A phenylalanine on one of the target's helices offers its ring to the binder, in a site that also holds a proline-bearing loop and several charged side chains. The target is a bacterial transcriptional repressor PaaX-like central Cas2-like domain-containing protein, possibly just one domain of it.

Target sequence: MTKKHSALTQVLLALIPYSRQNLLLSFSPNKFFNELEKTSGCRTETLKAAYKRGEHRGLIDKKAKAPKLTKLGFRKVLPFVATRLSGQVTLMVIFDVPEKHSGKRQQLRRLLKDWEFRQVQKSVWSTNLDYRQELVEVISELELGGFVEIYESARLFPTS

The starting minibinder has 90 residues: PSDEEFILIHLEELVDTAERSLRGEGSPKYERIAAKNYIQGVLELGAPDADELEALMESVASSGSDEEWRELERIARRLARSARRRVARQ

In silico complex, binder last:
Amino acid sequence: MTKKHSALTQVLLALIPYSRQNLLLSFSPNKFFNELEKTSGCRTETLKAAYKRGEHRGLIDKKAKAPKLTKLGFRKVLPFVATRLSGQVTLMVIFDVPEKHSGKRQQLRRLLKDWEFRQVQKSVWSTNLDYRQELVEVISELELGGFVEIYESARLFPTS
Amino acid sequence: PSDEEFILIHLEELVDTAERSLRGEGSPKYERIAAKNYIQGVLELGAPDADELEALMESVASSGSDEEWRELERIARRLARSARRRVARQ
Repeated sequence: MTKKHSALTQVLLALIPYSRQNLLLSFSPNKFFNELEKTSGCRTETLKAAYKRGEHRGLIDKKAKAPKLTKLGFRKVLPFVATRLSGQVTLMVIFDVPEKHSGKRQQLRRLLKDWEFRQVQKSVWSTNLDYRQELVEVISELELGGFVEIYESARLFPTS
Repeated sequence: PSDEEFILIHLEELVDTAERSLRGEGSPKYERIAAKNYIQGVLELGAPDADELEALMESVASSGSDEEWRELERIARRLARSARRRVARQ
């Protein structure tokens, strides 16, 4: 059974340009939300409210002729479109962030959880998904470059 | 919306995608996904003279060098001008 996602997540996913769906909003907003209701199971009123919250939170680009995700919006749904690293490669994040940066450390931990990294140890997290570019961007934005190391590792055990 | 109107907006969004990428704005992965999918949409809709876009699709999706984005922008702008004329005749 597929786990049900929030109305906000459903709206953000519909704005990834894998189909004509995001372009419908420019021409026929009611048709866009009616179609999304059918696939998501969320009522149109709930989806419209979620869309407005997405705009307010800076997740949806208001300036585009066709609706687009902002960088922040795309990050929220990145786990749904991230590709697997090749072979048995594991992306590992190792950090030791000082207490004076504890707020940024919490933001990093929240991101790793949201991106569904597996916690190997307290400060060691891993994934088999290709977040290499996006993770470096976020660490730089948080100004944690001196405290975080990212490795590509070949998993030798287990083999599957 | 007609097929020609969909072709036009795909092409306009391709131009915007290339411009953002050349300015270093947005998420590179999102822009590469957008470019590939908008090109696919243009081809599926049967846009005339789209061979040059099709030729760029995989390289833009995988690497997206500045040279590739500039070429994509050039082609998409040309095709958008033609599509605008076709939409205006409706």

All structures and outcomes here come from computation, not from experiment. In the starting model, the binder's first helix lies against target Leu23, Phe27 and the loop around Lys65. Its second helix meets target Pro17, Tyr18, Glu134 and that phenylalanine, Phe74. This design is the first running best.

Binder Ile9, in the first helix, rests on target Leu23 and Phe27. Is I9H expected to increase affinity for the target? No; about the same affinity is expected, and isoleucine stays. Histidine touches the same residues, which suggests that this patch accepts more than one shape.

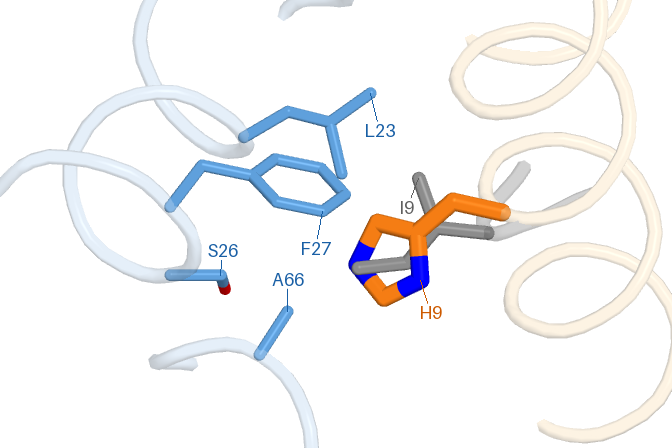
I9H beside target Leu23 and Phe27, with the old side chain gray, the new one orange and target residues blue. These views use one predicted model apiece and draw its polar contacts as dashes; a bond that most other predictions lack is treated as absent in the text.

Binder Tyr30, in the second helix, hydrogen-bonds to the backbone of target Leu15 and Leu69 and nestles against Pro17, Lys68, Leu69 and Phe74. What does Y30F do to the predicted strength of the complex? It weakens it, so tyrosine stays. The variant cannot be placed reliably, leaving its contacts unknown, but phenylalanine lacks the hydroxyl that probably makes those bonds.

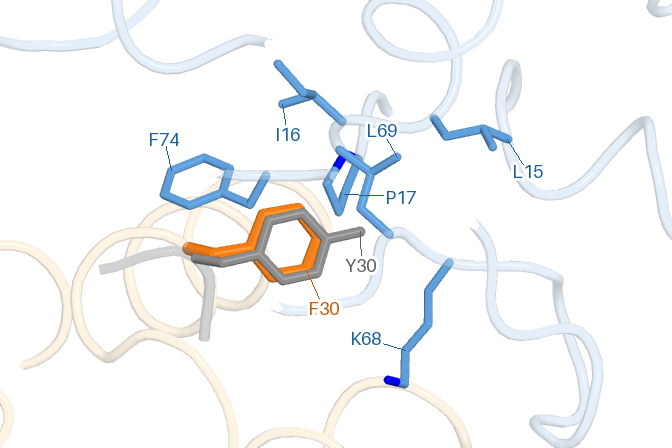
Y30F among target Leu15, Pro17, Leu69 and Phe74.

Binder Glu12, in the first helix, forms a salt bridge with target Lys65. Following E12Y, how does the binder compare with the running best? It is predicted to bind comparably, and the change is not kept. Tyrosine finds no lasting partner, while binder Asp3 pairs with target Arg20. The old bridge may be worth little, or the new one may offset its loss.

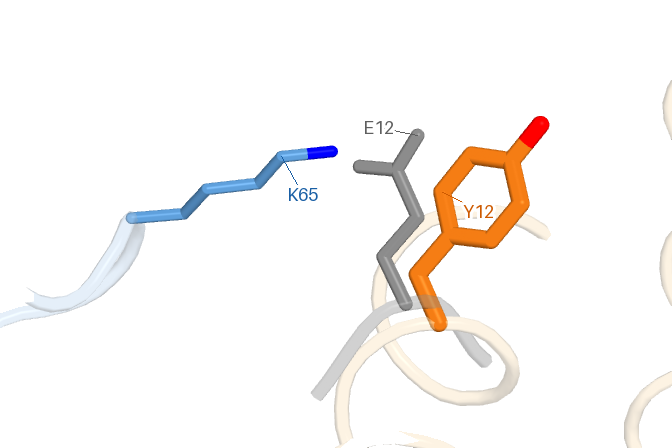
E12Y near target Lys65.

Binder Ile33, in the second helix, lies against target Tyr18 and Phe74. Might I33Y make this a weaker binder? Yes, it is predicted to be weaker, and isoleucine remains. No trustworthy arrangement of the complex emerges, so crowding by the larger ring is only a guess.

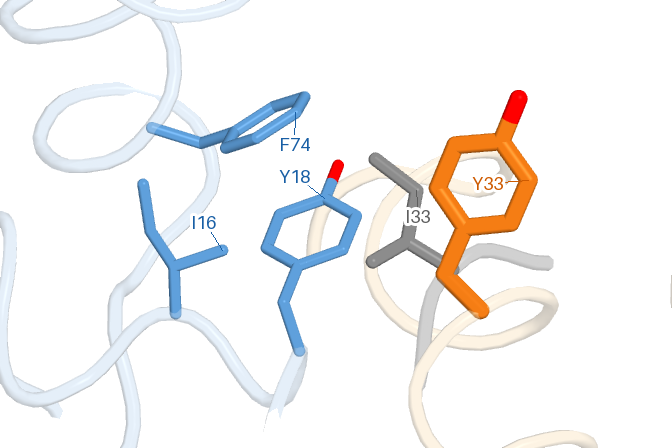
I33Y with target Ile16, Tyr18 and Phe74.

Binder Lys29, early in the second helix, touches target Phe74, hydrogen-bonds to the Asp130 backbone and forms a salt bridge with Glu134. Does K29R leave binding intact? Yes, and it improves predicted binding, giving a new running best. Arginine keeps those interactions and reaches target Leu78. Elsewhere, binder Phe6 meets target Arg20, and binder Asp16 pairs with target Lys68. The longer side chain, with its flat charged tip, probably suits a spot that is both greasy and acidic.

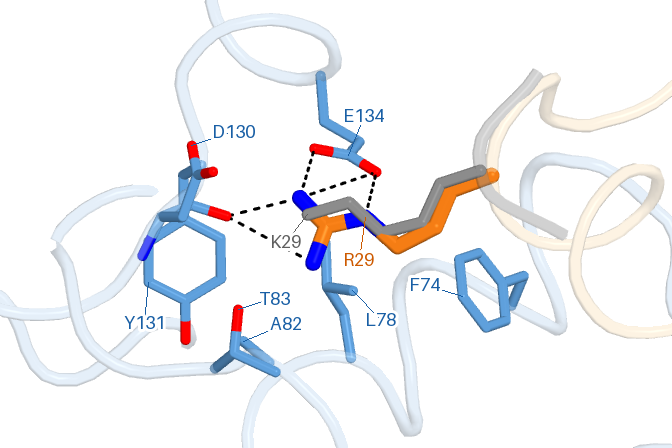
K29R with target Phe74, Leu78, Asp130 and Glu134.

Binder Asn37, in the second helix, touches target Pro17 and hydrogen-bonds to its backbone. Does N37T help, hurt or make no difference? It helps predicted binding and is carried forward. Threonine keeps the bond and adds contact with target Tyr18. Binder Ile33 gains target Ile16 and Pro17, and binder His10 replaces Phe6 against target Arg20. A compact, partly nonpolar side chain may let the helix fit this loop better.

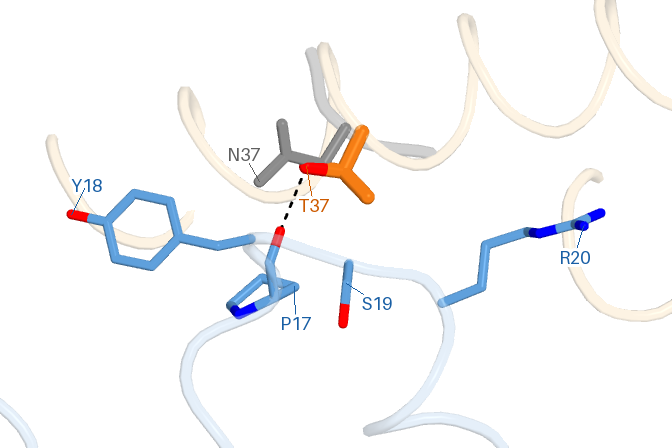
N37T beside target Pro17 and Tyr18.

Binder His10, in the first helix, now touches target Arg20 and Leu23. Is H10F expected to increase affinity? No; a decrease is expected, so histidine stays. Phenylalanine lies on target Leu23, Leu24 and Phe27 but leaves Arg20. Among other shifts, binder Ile33 loses target Ile16, and binder Tyr38 loses target Pro17. The added hydrophobic contact seems not to repay these losses.

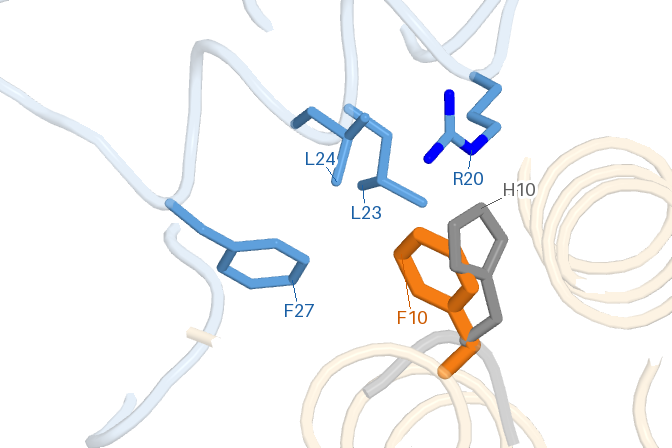
H10F with target Arg20, Leu23, Leu24 and Phe27.

What does H10L, replacing that same histidine on target Arg20 and Leu23, do to the complex? It greatly weakens it in the prediction and is dropped. Leucine touches only target Leu23, and binder Tyr38 loses its hydrogen bond to target Asn22. Both nonpolar replacements give up target Arg20, suggesting that histidine's polar ring is a better neighbor for it.

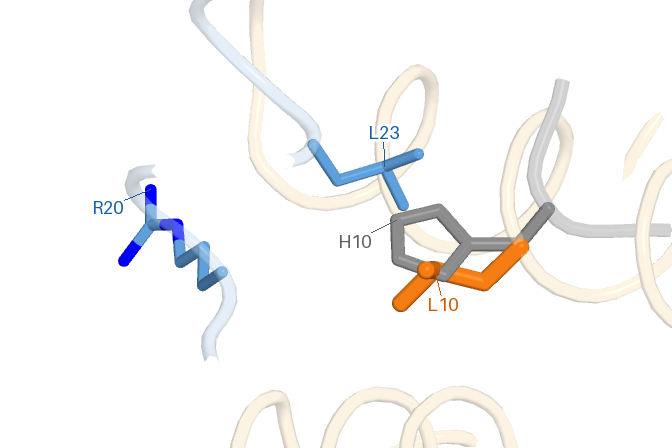
H10L near target Arg20 and Leu23.

Binder Gly26, in the loop between the first two helices, only grazes target Lys71. Following G26W, how does the binder compare with the running best? It is predicted to bind far worse, and glycine stays. Tryptophan spreads over target Asp61, Lys68, Leu69 and Thr70, contacts that do not explain the decline. The turn may need glycine's backbone freedom or small size.

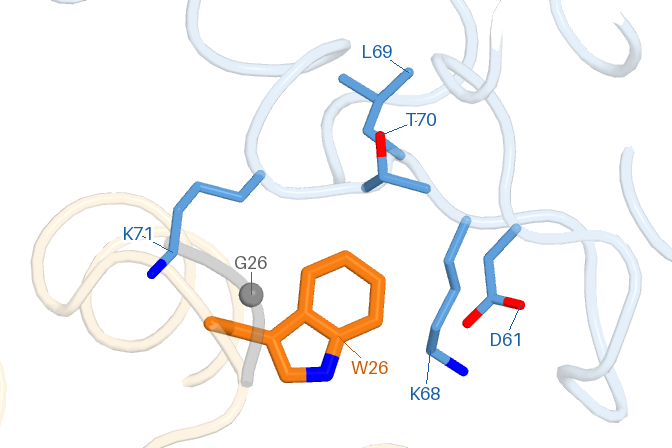
G26W with target Asp61 and Lys68 through Lys71.

Binder Arg29 touches target Phe74 and Leu78, bonds to the Asp130 backbone and pairs with Glu134. Would R29Y make this a weaker binder? Yes, a far weaker one by prediction, so arginine is retained. Of those partners, tyrosine keeps only Phe74. Binder Ser27 gains a hydrogen bond to target Glu134, apparently a poor substitute for a positive charge.

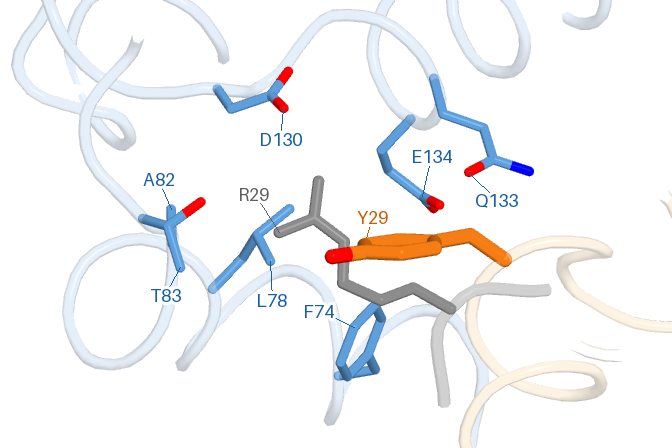
R29Y with target Phe74, Leu78, Asp130 and Glu134.

Binder Ile9 still rests on target Leu23 and Phe27. Does I9V leave binding intact? Yes, predicted binding is essentially untouched, and the running best stands. Valine reaches both residues, so isoleucine's extra carbon appears to add little.

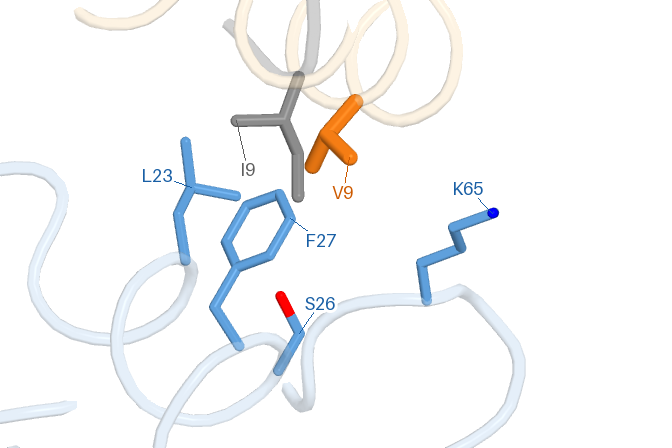
I9V beside target Leu23 and Phe27.

Binder Glu13, in the first helix, touches target Ala66, hydrogen-bonds to its backbone and pairs with Lys68. Is E13M helpful, harmful or neutral? It is predicted to help, and it joins the running best. Methionine lies along target Ala64, Lys65 and Ala66, while binder Glu31 forms a salt bridge with target Lys68. A flexible nonpolar chain plausibly suits this loop's exposed carbon atoms, and the lysine is not left short of acidic partners.

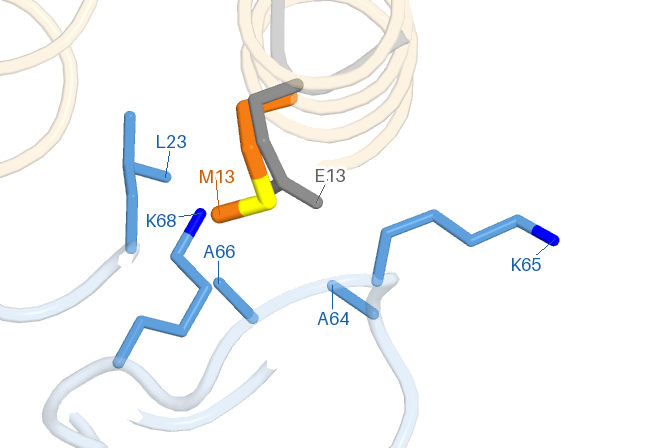
E13M along target Ala64, Lys65, Ala66 and Lys68.

Binder Ser27, in the connecting loop, touches target Phe74. Is S27E expected to raise affinity? No; no notable change is expected, and serine stays. Glutamate contacts target Lys71, Phe74 and Arg75, forming a salt bridge with the arginine, but also approaches target Glu134 and Glu137. Attraction and repulsion may cancel.

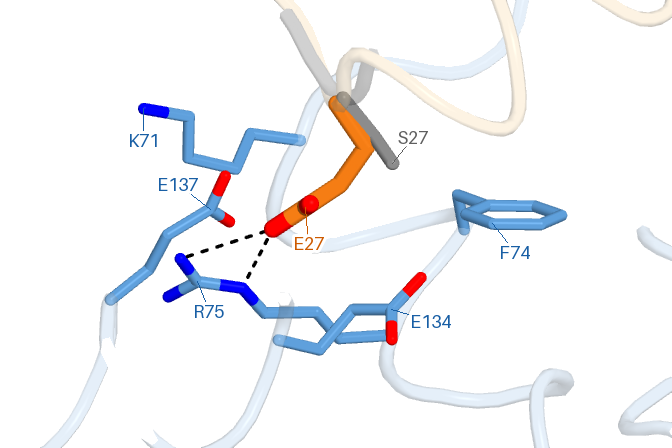
S27E among target Lys71, Phe74, Arg75, Glu134 and Glu137.

Binder Ile33 now sits against target Ile16, Pro17 and Tyr18. What does I33Y do to the strength of the complex in this setting? It is predicted to weaken it sharply and is discarded. Tyrosine touches the same residues, but binder Arg29 loses target Leu78, and binder Thr37 loses target Arg20. The bulky ring may displace its neighbors, which would also fit the earlier trial.

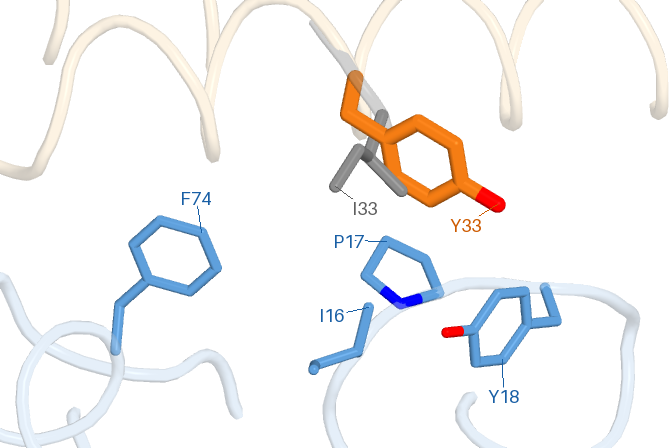
I33Y with target Ile16, Pro17, Tyr18 and Phe74.

Binder Ile9 now touches target Lys65 as well as Leu23 and Phe27. Following I9E, how does the binder compare with the running best? Its computed binding is worse, so the change is left behind. Glutamate keeps these contacts and hydrogen-bonds to target Ser26, while binder Thr37 loses target Tyr18. Since histidine and valine are tolerated, the likely cost is placing a negative charge on a hydrophobic patch.

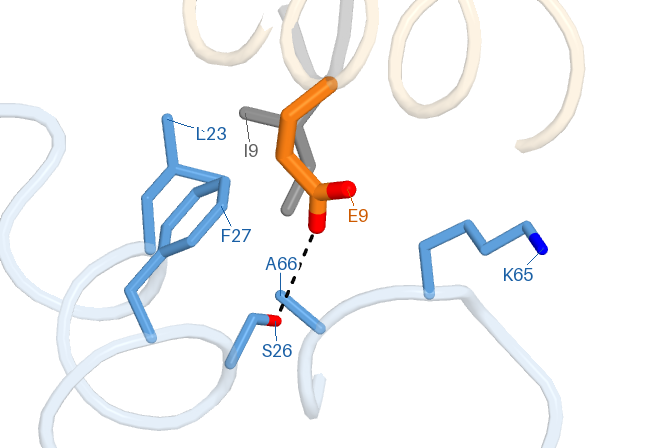
I9E with target Leu23, Ser26, Phe27 and Lys65.

Binder Glu31, in the second helix, forms a salt bridge with target Lys68. Might E31I make this a weaker binder? Yes, much weaker binding is predicted, and glutamate stays. Isoleucine makes no stable contact with the target, and target Arg20 loses both its hydrogen bond with binder His10 and its contact with binder Thr37. The bridge may help hold the whole binder in position.

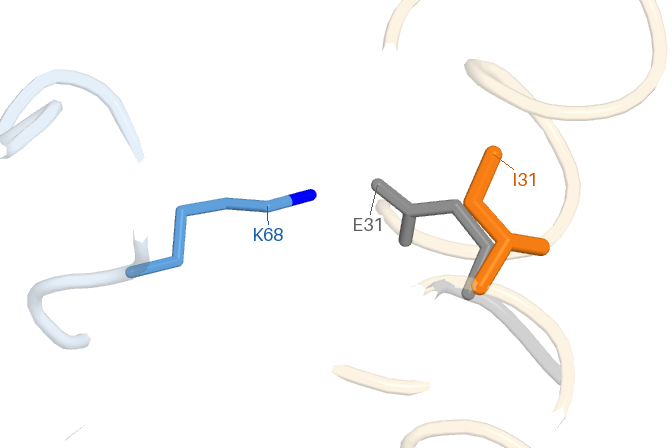
E31I near target Lys68.

Binder Pro28 begins the second helix, against target Gln133 and Glu137. Does P28D leave binding intact? No, it impairs predicted binding, so proline remains. Aspartate keeps only the Gln133 contact. Its charge may be unwelcome near the target's glutamates, and proline's rigidity may also be missed.

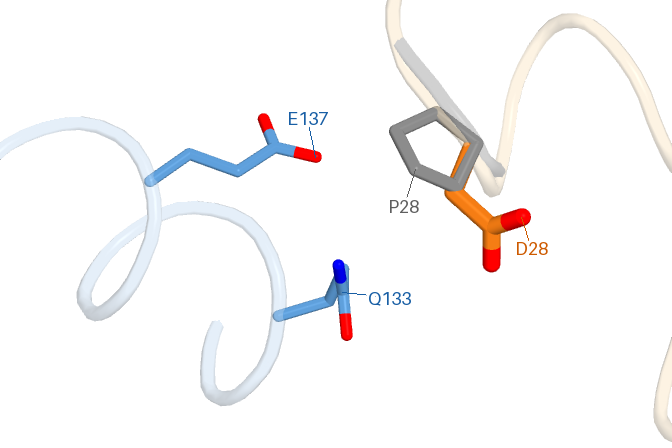
P28D beside target Gln133 and Glu137.

The best design overall carries E13M/K29R/N37T. Its interface is modelled with confidence, and it is predicted to bind far better than the start.

Final sequence: PSDEEFILIHLEMLVDTAERSLRGEGSPRYERIAAKTYIQGVLELGAPDADELEALMESVASSGSDEEWRELERIARRLARSARRRVARQ

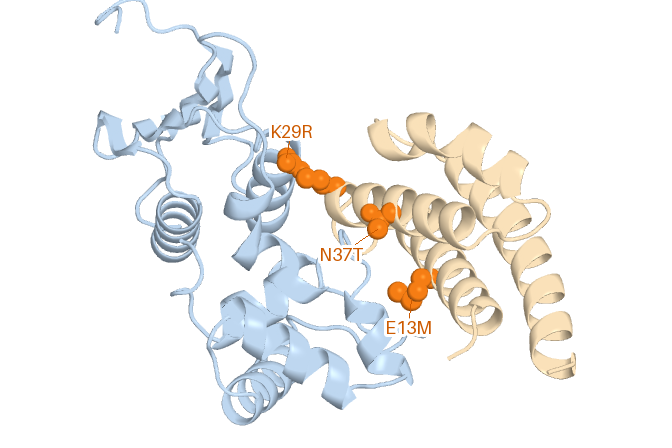
The final complex, with the target pale blue, the binder pale orange and the E13M/K29R/N37T side chains as orange spheres.

The predictions favor a second helix that combines polar anchors with a close fit. Binder position 29 prefers arginine, which spans target Phe74, Leu78, Asp130 and Glu134. Position 30 prefers tyrosine, for bonding to the target backbone, and position 31 glutamate, for target Lys68. Against the target's Pro17 loop, the favored side chains are modest and branched: isoleucine at 33 and threonine at 37.

On the first helix, the predictions favor methionine at 13, along the target's Ala64 to Ala66 loop, and histidine at 10, beside target Arg20. Position 9 accepts isoleucine, valine or histidine, and positions 12 and 27 each tolerate the one alternative tried.

The changes to avoid, by these predictions, are a bulky ring at 26 or 33, an acid at 9 or 28, a nonpolar replacement at 10, and loss of the charges at 29 and 31 or the hydroxyl at 30. Touching more of the target does not by itself improve predicted binding.